Side-chain changes in a nanobody against a peptidyl-prolyl isomerase

The target was a peptidyl-prolyl cis-trans isomerase, an enzyme that speeds rotation about the peptide bond preceding proline. Its sequence was: MTNERTKPEFDAPQGPAPSDLVIRDIEVGDGAEAKPGDTVTVHYAGVEYESGEEFDSSWGRGESIQFPLRGLIQGWQDGIPGMKVGGRRELVIPPHLAYGPAGGHFLGGKTLIFIIDLLAVG

The site combined hydrophobic target residues, including Tyr44, Phe55, Phe67, Trp76, Phe106 and Phe114, with charged ones such as Glu53, Asp56 and Lys110. The binder was a nanobody, numbered sequentially here rather than by an antibody scheme, with the starting sequence: EVQLVESGGGLVQPGGSLTLSCAASGSNLRIYSMAWYRQAPGKKRELVAGIQPSGSTDYMDSVKGRFTISRDNAKNSVYLQMNSLRAEDTAVYYCAARHPVISPEEYWGQGTLVTVSS

The predicted pose of the binder on its target:
């Protein structure tokens, strides 16, 4: 199965950054469901909540990633299970589920928005 | 595994300029968030500048307007242009790499010393 979608565009966030993970399905897939701990293959794009500035995208590299969920940031480990292959999901991830507090990691202290396309499970 | 090697440090007078380089081997840096940190004697290591895979940058306040981080993915390298150097910029400068979503490891260079002194 080929991925015929294009890189997503992000909506401007409204209001203060949420304190917990927020999950929104943009499109529900019809394929296999991702479960906790699965290996997933995804395309993704990520922006900072406050600025809207993109920090990373697999679309720009033309390469999806394939990786076990437990080796990905906590917000993905919590937010991807329940997605079905072919789906597109938005995750708003507070710092404690991403890179922790300011002063450590470059993205520390930042709330991040990801849009994730699930391409495969397993 | 990524190996990072910094170079370009040295002794420079206040108001002078240096370019630090960070060359990588083992993996393509285009997928990593890259950053420069510095540590002066007796001080905590502090984040100086960062550049994301997208090319977006950020800087600590005291270096804004004086330092510029850049990346050259074709040369698998990251640079820190340091202008208008001050004595307070004296430190060992470290290059670091982290994938934005794959979290098991970060990679660090060994550091390059910058001394700003008359």
């Amino acid at each position: 199965m080929t991925n015929e979608r294009t890189k997503p565009e992000f909506d401007a966030p409204q209001g203060p950054a949420p304190s917990d993970l927020v999950i929104r399905d943009i499109e529900v897939g019809d394929g296999a469901e991702a479960k906790p701990g699965d290996t997933v293959t995804v395309h993704y794009a990520g922006v900072e909540y406050e600025s809207g500035e993109e920090f990373d995208s697999s679309w720009g590299r033309g390469e999806s990633i394939q990786f076990p969920l437990r080796g990905l940031i906590q917000g993905w480990q919590d937010g991807i299970p329940g997605m079905k292959v072919g789906g597109r999901r938005e995750l708003v991830i507070p710092p404690h589920l991403a890179y922790g507090p300011a002063g450590g990691h470059f993205l520390g202290g930042k709330t991040l928005i990801f849009i994730i396309d699930l391409l495969a499970v397993g | 595994e990524v190996q990072l090697v910094e170079s370009g440090g040295g002794l420079v007078q206040p108001g002078g300029s240096l370019t630090l380089s960070c060359a990588a081997s083992g993996s393509n840096l285009r997928i990593y968030s890259m950053a420069w940190y510095r540590q002066a004697p007796g001080k905590k290591r502090e984040l100086v500048a960062g550049i994301q895979p997208s090319g977006s940058t950020d800087y600590m306040d005291s270096v804004k307007g004086r330092f510029t981080i850049s990346r050259d993915n074709a040369k698998n390298s990251v640079y820190l242009q340091m202008n208008s150097l001050r004595a307070e910029d004296t430190a060992v400068y470290y290059c670091a790499a982290r994938h934005p979503v794959i979290s098991p490891e970060e990679y660090w260079g060994q550091g390059t010393l910058v001394t700003v002194s008359s």

All three binding loops, CDR1 to CDR3, touched the target, as did parts of the framework. Each mutant was made from the running best and compared with it. All structures and effects were predicted computationally, and none was tested in the laboratory.

Swapping in S54T was predicted to leave the nanobody about as good a binder. In CDR2, threonine kept serine's hydrogen bonds to the backbone of target Glu54 and Phe55. It added contact with target Asp56 but lost a bond between its own backbone and that of Phe55, perhaps an even trade. Ser54 was retained.

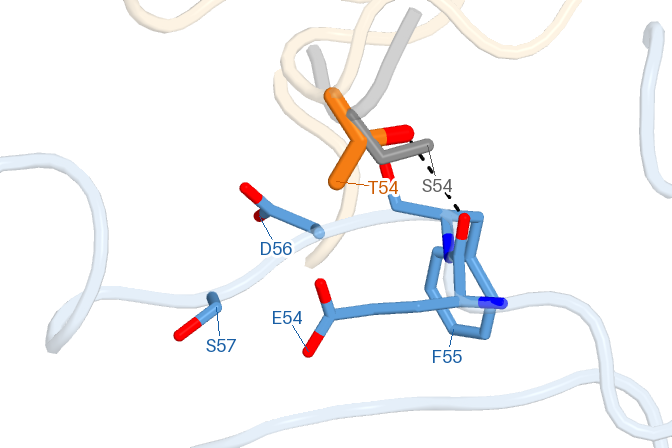
S54T beside target Glu54, Phe55 and Asp56, with the old side chain gray, the new one orange and target residues blue. Only one of the repeated predictions is pictured each time, with dashes for its possible hydrogen bonds; the text goes by what most predictions agree on, which may be fewer bonds.

With the running best as the baseline, Q52Y with P53Y greatly lowered predicted affinity. In CDR2, Gln52 had rested against target Phe55, Phe106 and Leu107, and Pro53 against target Asp56. The mutant could not be placed reliably on the target. Two large rings may have crowded the loop, but neither change could be blamed alone.

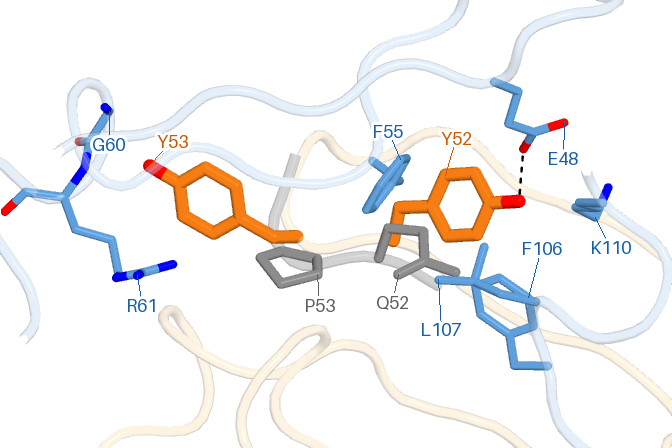
Q52Y and P53Y with target Phe55, Arg61, Phe106 and Leu107.

After S103R, the predicted affinity was higher. This CDR3 position kept its main-chain hydrogen bond with target Gly71, while arginine also reached target Leu72 and Ile73, and binder Pro104 came against Gly71. Arginine's long hydrocarbon stem probably covered nonpolar surface beyond the reach of serine. This mutant became the running best.

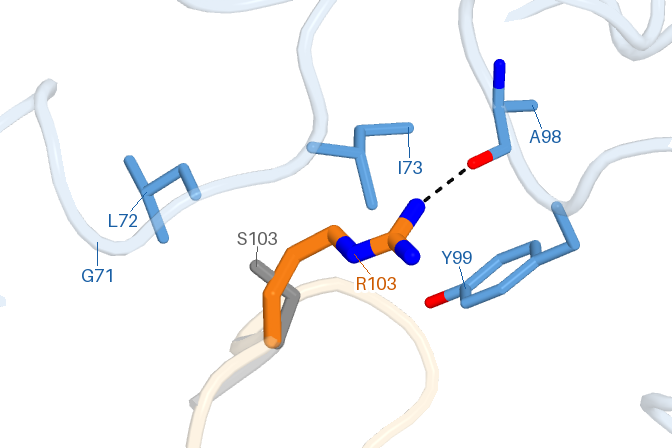
S103R with target Gly71, Leu72 and Ile73.

For V101I with R103H, the direction of predicted binding was downward. In CDR3, Val101 had occupied an aromatic pocket formed by target Tyr44, Trp76 and Phe114. Isoleucine stayed there and reached target Leu72, but its backbone no longer bonded to target Tyr99. Histidine gave up arginine's contact with Leu72. Either loss could have contributed, and both changes were dropped.

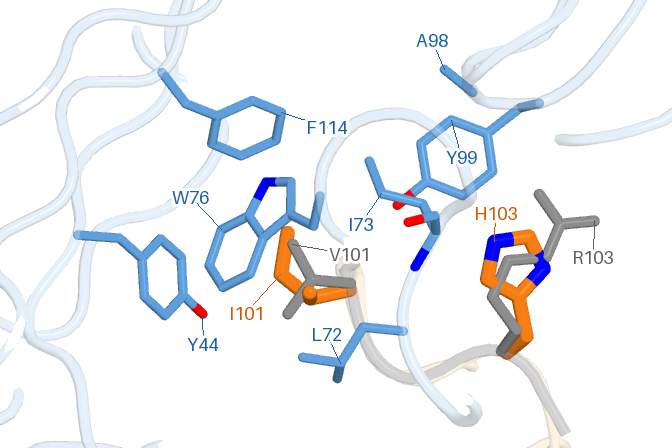
V101I and R103H with target Tyr44, Leu72, Ile73, Trp76 and Tyr99.

Swapping in P100R was predicted to make the nanobody a far weaker binder. Pro100 of CDR3 had lain against target Phe55 and Asp56, its backbone hydrogen-bonded to target Tyr99. No dependable bound arrangement emerged for arginine. Despite the nearby aspartate, a long cationic chain apparently could not stand in for the compact ring.

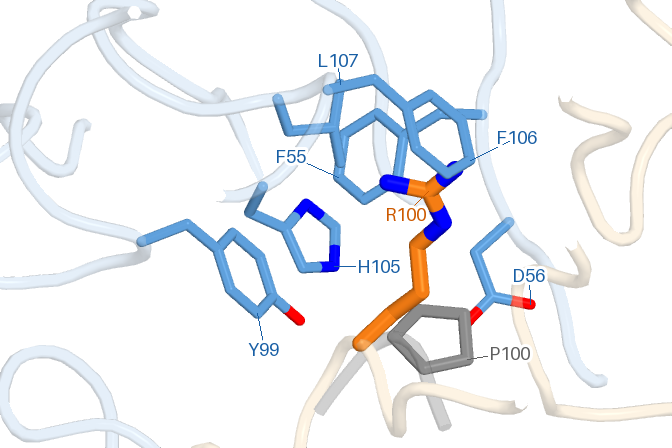
P100R with target Phe55, Asp56 and Tyr99.

Relative to the running best, V101W sharply lowered computed affinity. Valine had combined its pocket contacts with backbone hydrogen bonds to target Ile73 and Tyr99. With tryptophan, the placement of the binder became uncertain, most likely because the indole was too large for a pocket already walled by aromatic rings.

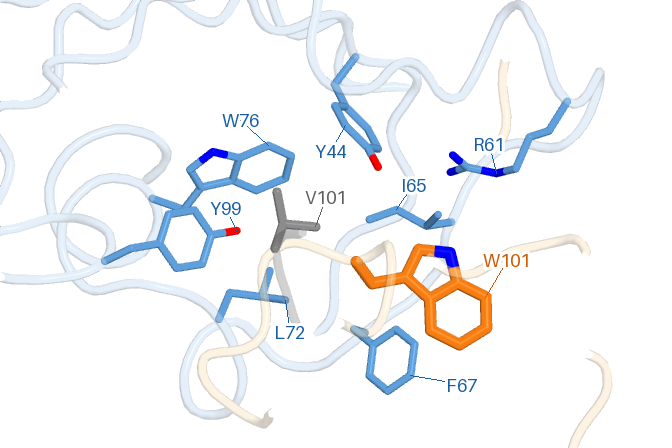
V101W with target Tyr44, Phe67, Trp76 and Tyr99.

After I31E, the modelled affinity was about the same. This CDR1 residue touched target Arg61 as either isoleucine or glutamate, and the opposite charges formed no salt bridge. Binder Pro104 lost contact with target Gly71. Position 31 seemed tolerant of the new charge, but the change was not kept.

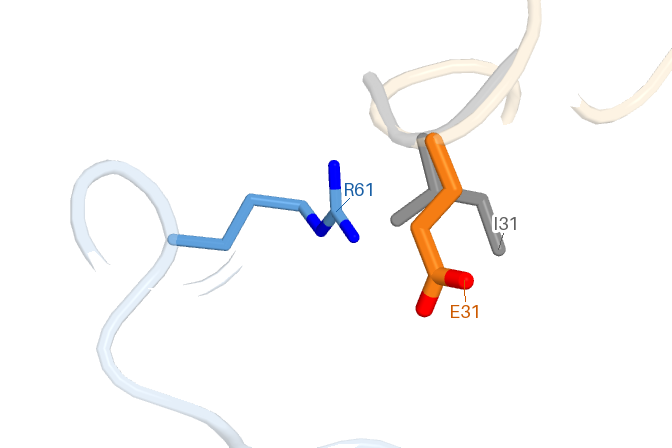
I31E with target Arg61.

For P100I, predicted binding moved downward. Isoleucine preserved the contacts with target Phe55 and Asp56 and the hydrogen bond to target Tyr99, and even reached target Phe114, so the contacts did not explain the decline. Proline may have held CDR3 in a favorable shape, which would also fit the arginine result.

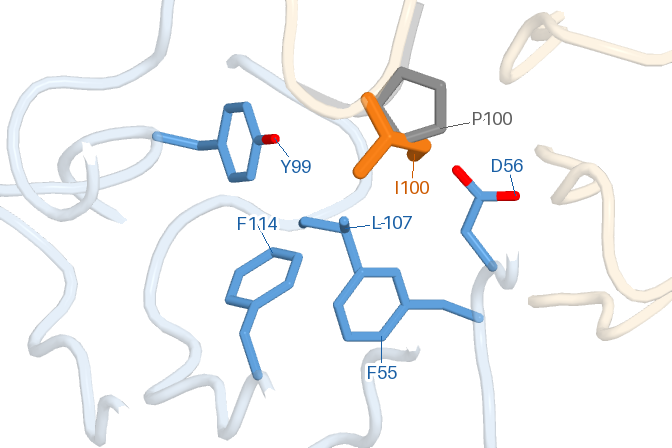
P100I with target Phe55, Asp56, Tyr99 and Phe114.

Swapping in V101L left a binder predicted to be weaker. Leucine still met the aromatic pocket and now leaned on target Ile73, but the main-chain hydrogen bond to that residue disappeared, as did the contact between binder Pro104 and target Gly71. The longer side chain probably nudged the loop out of position.

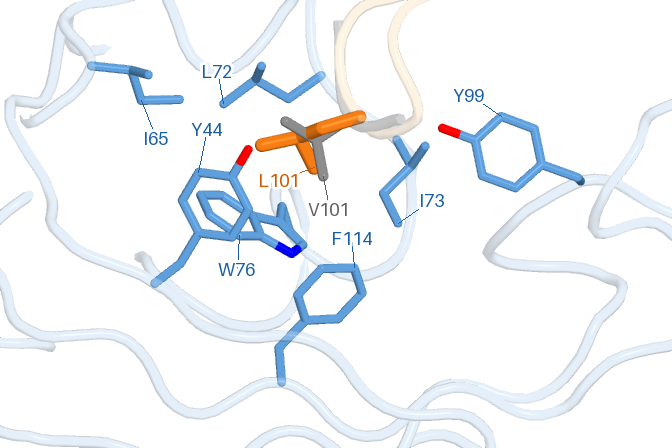
V101L with target Tyr44, Ile73, Trp76 and Phe114.

Against the running best, Q52W with P100W lowered predicted affinity by a wide margin. Binder Gln52 and Pro100 had both touched target Phe55, from CDR2 and CDR3 respectively, and the mutant yielded no trustworthy complex. There was probably too little room for two indoles, although their separate effects remained unknown.

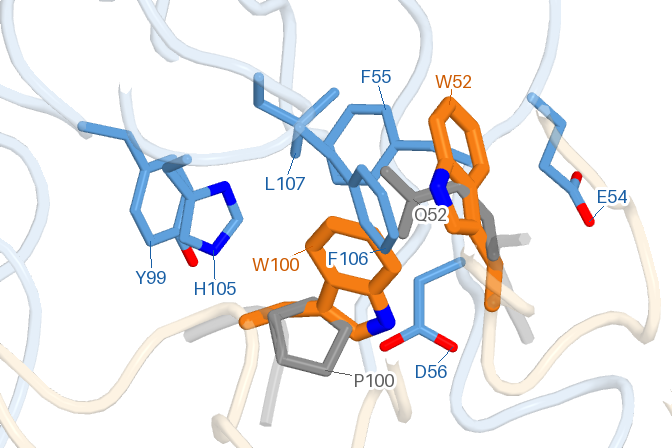
Q52W and P100W with target Phe55, Asp56, Tyr99 and Phe106.

After G50Y, the computed affinity was lower. Gly50 of CDR2 had only grazed target Phe106, whereas tyrosine lay against it. However, binder Gln52 lost target Leu107, and binder Pro104 lost target Gly71. Accommodating the ring may have shifted the nanobody enough to outweigh the new contact.

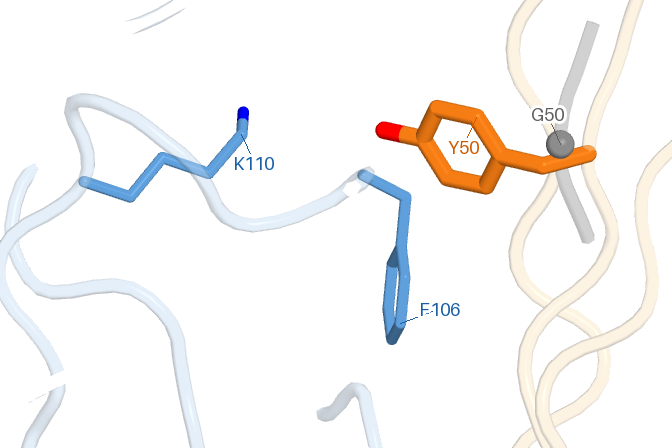
G50Y with target Phe106 and Lys110.

For I102E, the direction of predicted binding was steeply downward. Ile102 of CDR3 had sat against target Phe67, and no well-defined binding mode was found with glutamate. The likely reason was the cost of stripping water from a carboxylate to set it against a nonpolar ring.

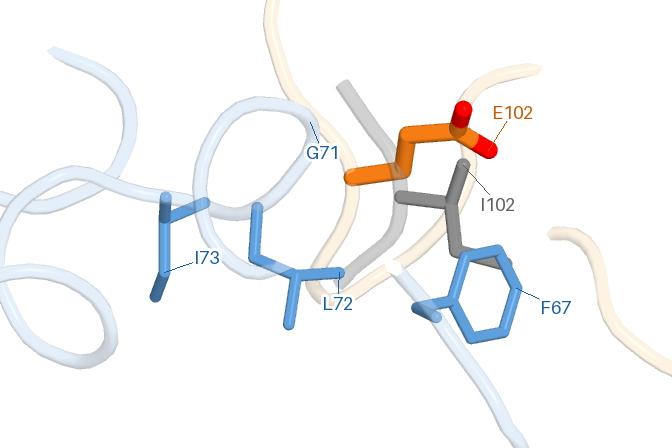
I102E with target Phe67, Gly71 and Leu72.

Swapping in V101P was predicted to give a much weaker binder. The mutant had no reliable position on the target, whereas valine had been seated among target Tyr44, Trp76 and Phe114. Proline is close to valine in size, but its ring restricts the backbone and may have distorted the segment that bonded to target Ile73 and Tyr99.

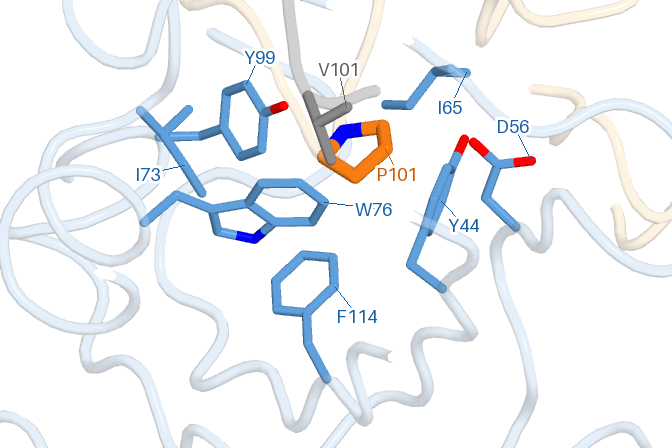
V101P with target Tyr44, Ile73, Trp76 and Tyr99.

Compared with the running best, T57S with R98Y kept modelled affinity near baseline. Position 57 in CDR2 made no lasting target contact as either residue. In CDR3, tyrosine lay against target His105 as arginine had, while binder Gln52 lost touch with target Leu107. Neither change was carried forward.

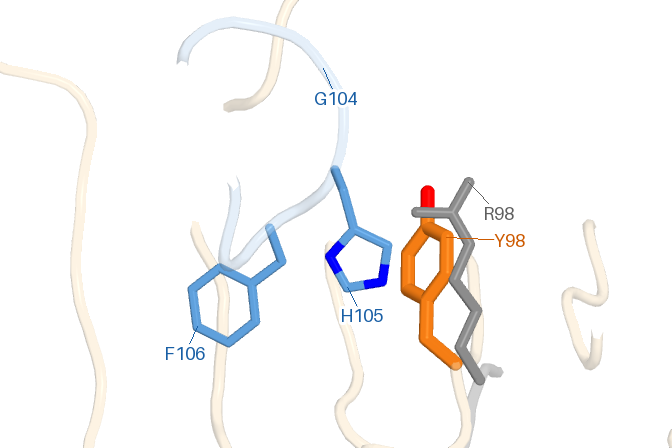
R98Y with target Gly104, His105 and Phe106.

After S56V with I102Y, the predicted affinity was higher. In CDR2, valine stayed against target Glu53 without serine's hydrogen bond. In CDR3, tyrosine kept the contact with target Phe67 and extended across target Pro68, Gly71 and Leu72. Nearby, binder His99 gained target Phe67 and binder Val101 gained target Leu72, while binder Pro100 and Arg103 stopped resting on target Phe55 and Leu72, respectively. The ring's wider coverage was a plausible explanation, but neither change was tried alone. Both joined Arg103 in the running best.

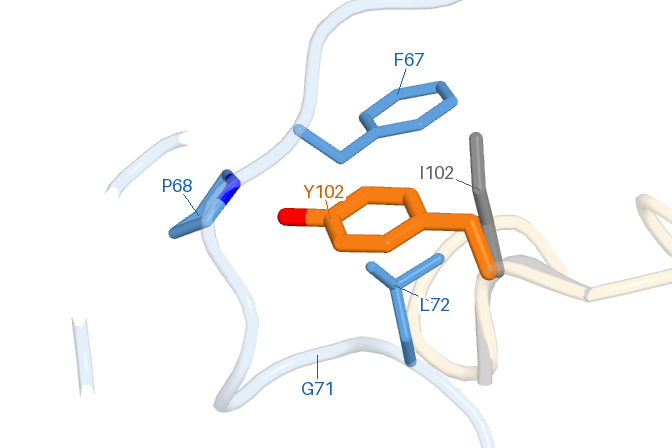
I102Y with target Phe67, Pro68, Gly71 and Leu72.

For V56Y with R103Y, predicted binding shifted downward. Binder Tyr56 added a hydrogen bond to target Glu48 and contacts with target Phe55 and Phe106. Binder Arg103 had by now formed hydrogen bonds to the backbone of target Arg70 and Leu72. Tyrosine there lost the Leu72 bond and lay on target Gly71 and Leu72 instead of Ile73, and binder Arg98 parted from target His105. These losses may have outweighed the gains, and the pair was discarded.

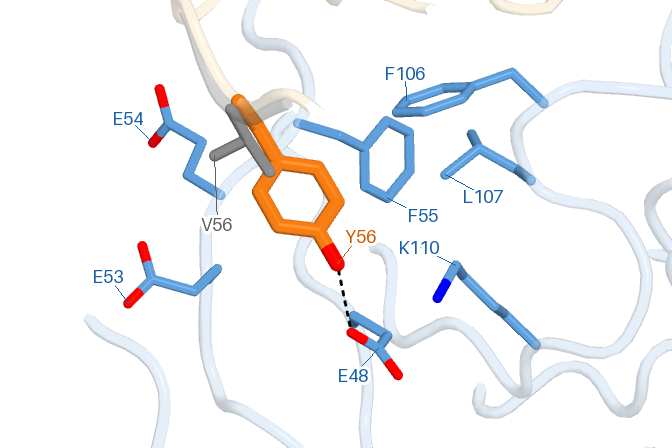
V56Y with target Glu48, Glu53, Phe55 and Phe106.

Swapping in P53L was predicted to leave a far weaker binder. Pro53 had rested on target Asp56, and the leucine mutant could not be positioned with any certainty. As with the earlier pair containing P53Y, CDR2 may have depended on the small size or rigidity of proline.

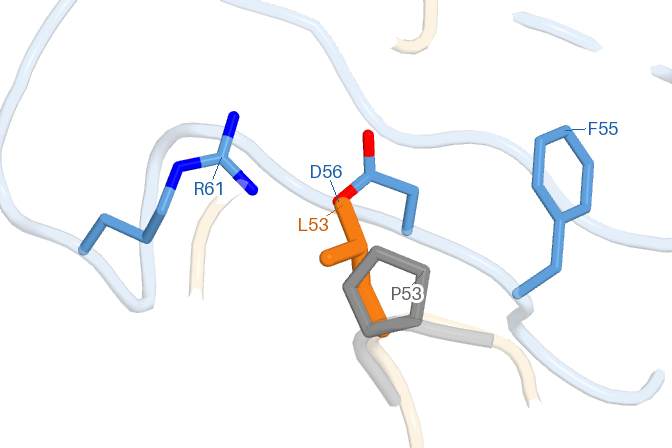
P53L, laid onto the earlier design's pose, with target Phe55, Asp56 and Arg61.

With the running best as the baseline, Q52A greatly raised predicted affinity. Alanine in CDR2 still touched target Phe55 and Phe106 but no longer reached target Leu107, so contacts alone did not explain the gain. A methyl group may have fitted these rings without burying a polar amide. A preference for small size would also agree with the declines in the pairs containing Q52Y and Q52W. The change was kept.

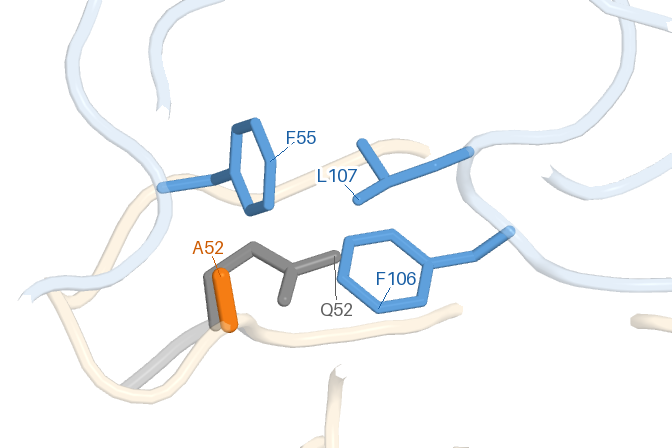
Q52A with target Phe55, Phe106 and Leu107.

The best design overall carried Q52A, S56V, I102Y and S103R, and was predicted to bind far better than the starting nanobody, with a confidently modelled interface. Its sequence was: EVQLVESGGGLVQPGGSLTLSCAASGSNLRIYSMAWYRQAPGKKRELVAGIAPSGVTDYMDSVKGRFTISRDNAKNSVYLQMNSLRAEDTAVYYCAARHPVYRPEEYWGQGTLVTVSS

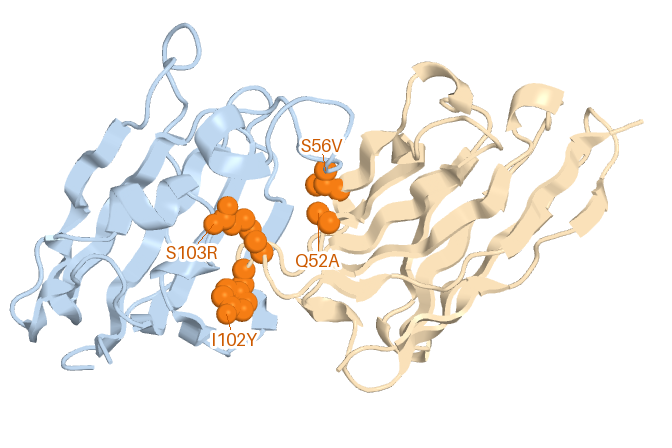
The final complex, with the target pale blue, the binder pale orange and side chains differing from the start as orange spheres.

For this target, the predictions favored an interface carried by binder positions 100 to 103 of CDR3. Proline was preferred at 100, and valine at 101, where it fitted among target Tyr44, Trp76 and Phe114 and bonded through its backbone to target Ile73. Position 102 suited a hydrophobic or aromatic side chain against target Phe67, and 103 suited arginine along target residues 70 to 73. In CDR2, the predictions favored a small nonpolar residue at 52 against target Phe55 and Phe106, followed by proline at 53. Binder Val56 and Tyr102 were supported only as a pair.

Polar contacts persisted around this core: binder Ser54 and Tyr37 bonded to the target backbone, and binder Asp58 formed a salt bridge with target Lys110. The predictions argued against replacing either Pro53 or Pro100, enlarging or constraining Val101, placing an acid at 102, or introducing bulky rings at 50 and probably 52. They tended to favor a close fit with intact CDR3 backbone hydrogen bonds over extra contact gained through bulk alone.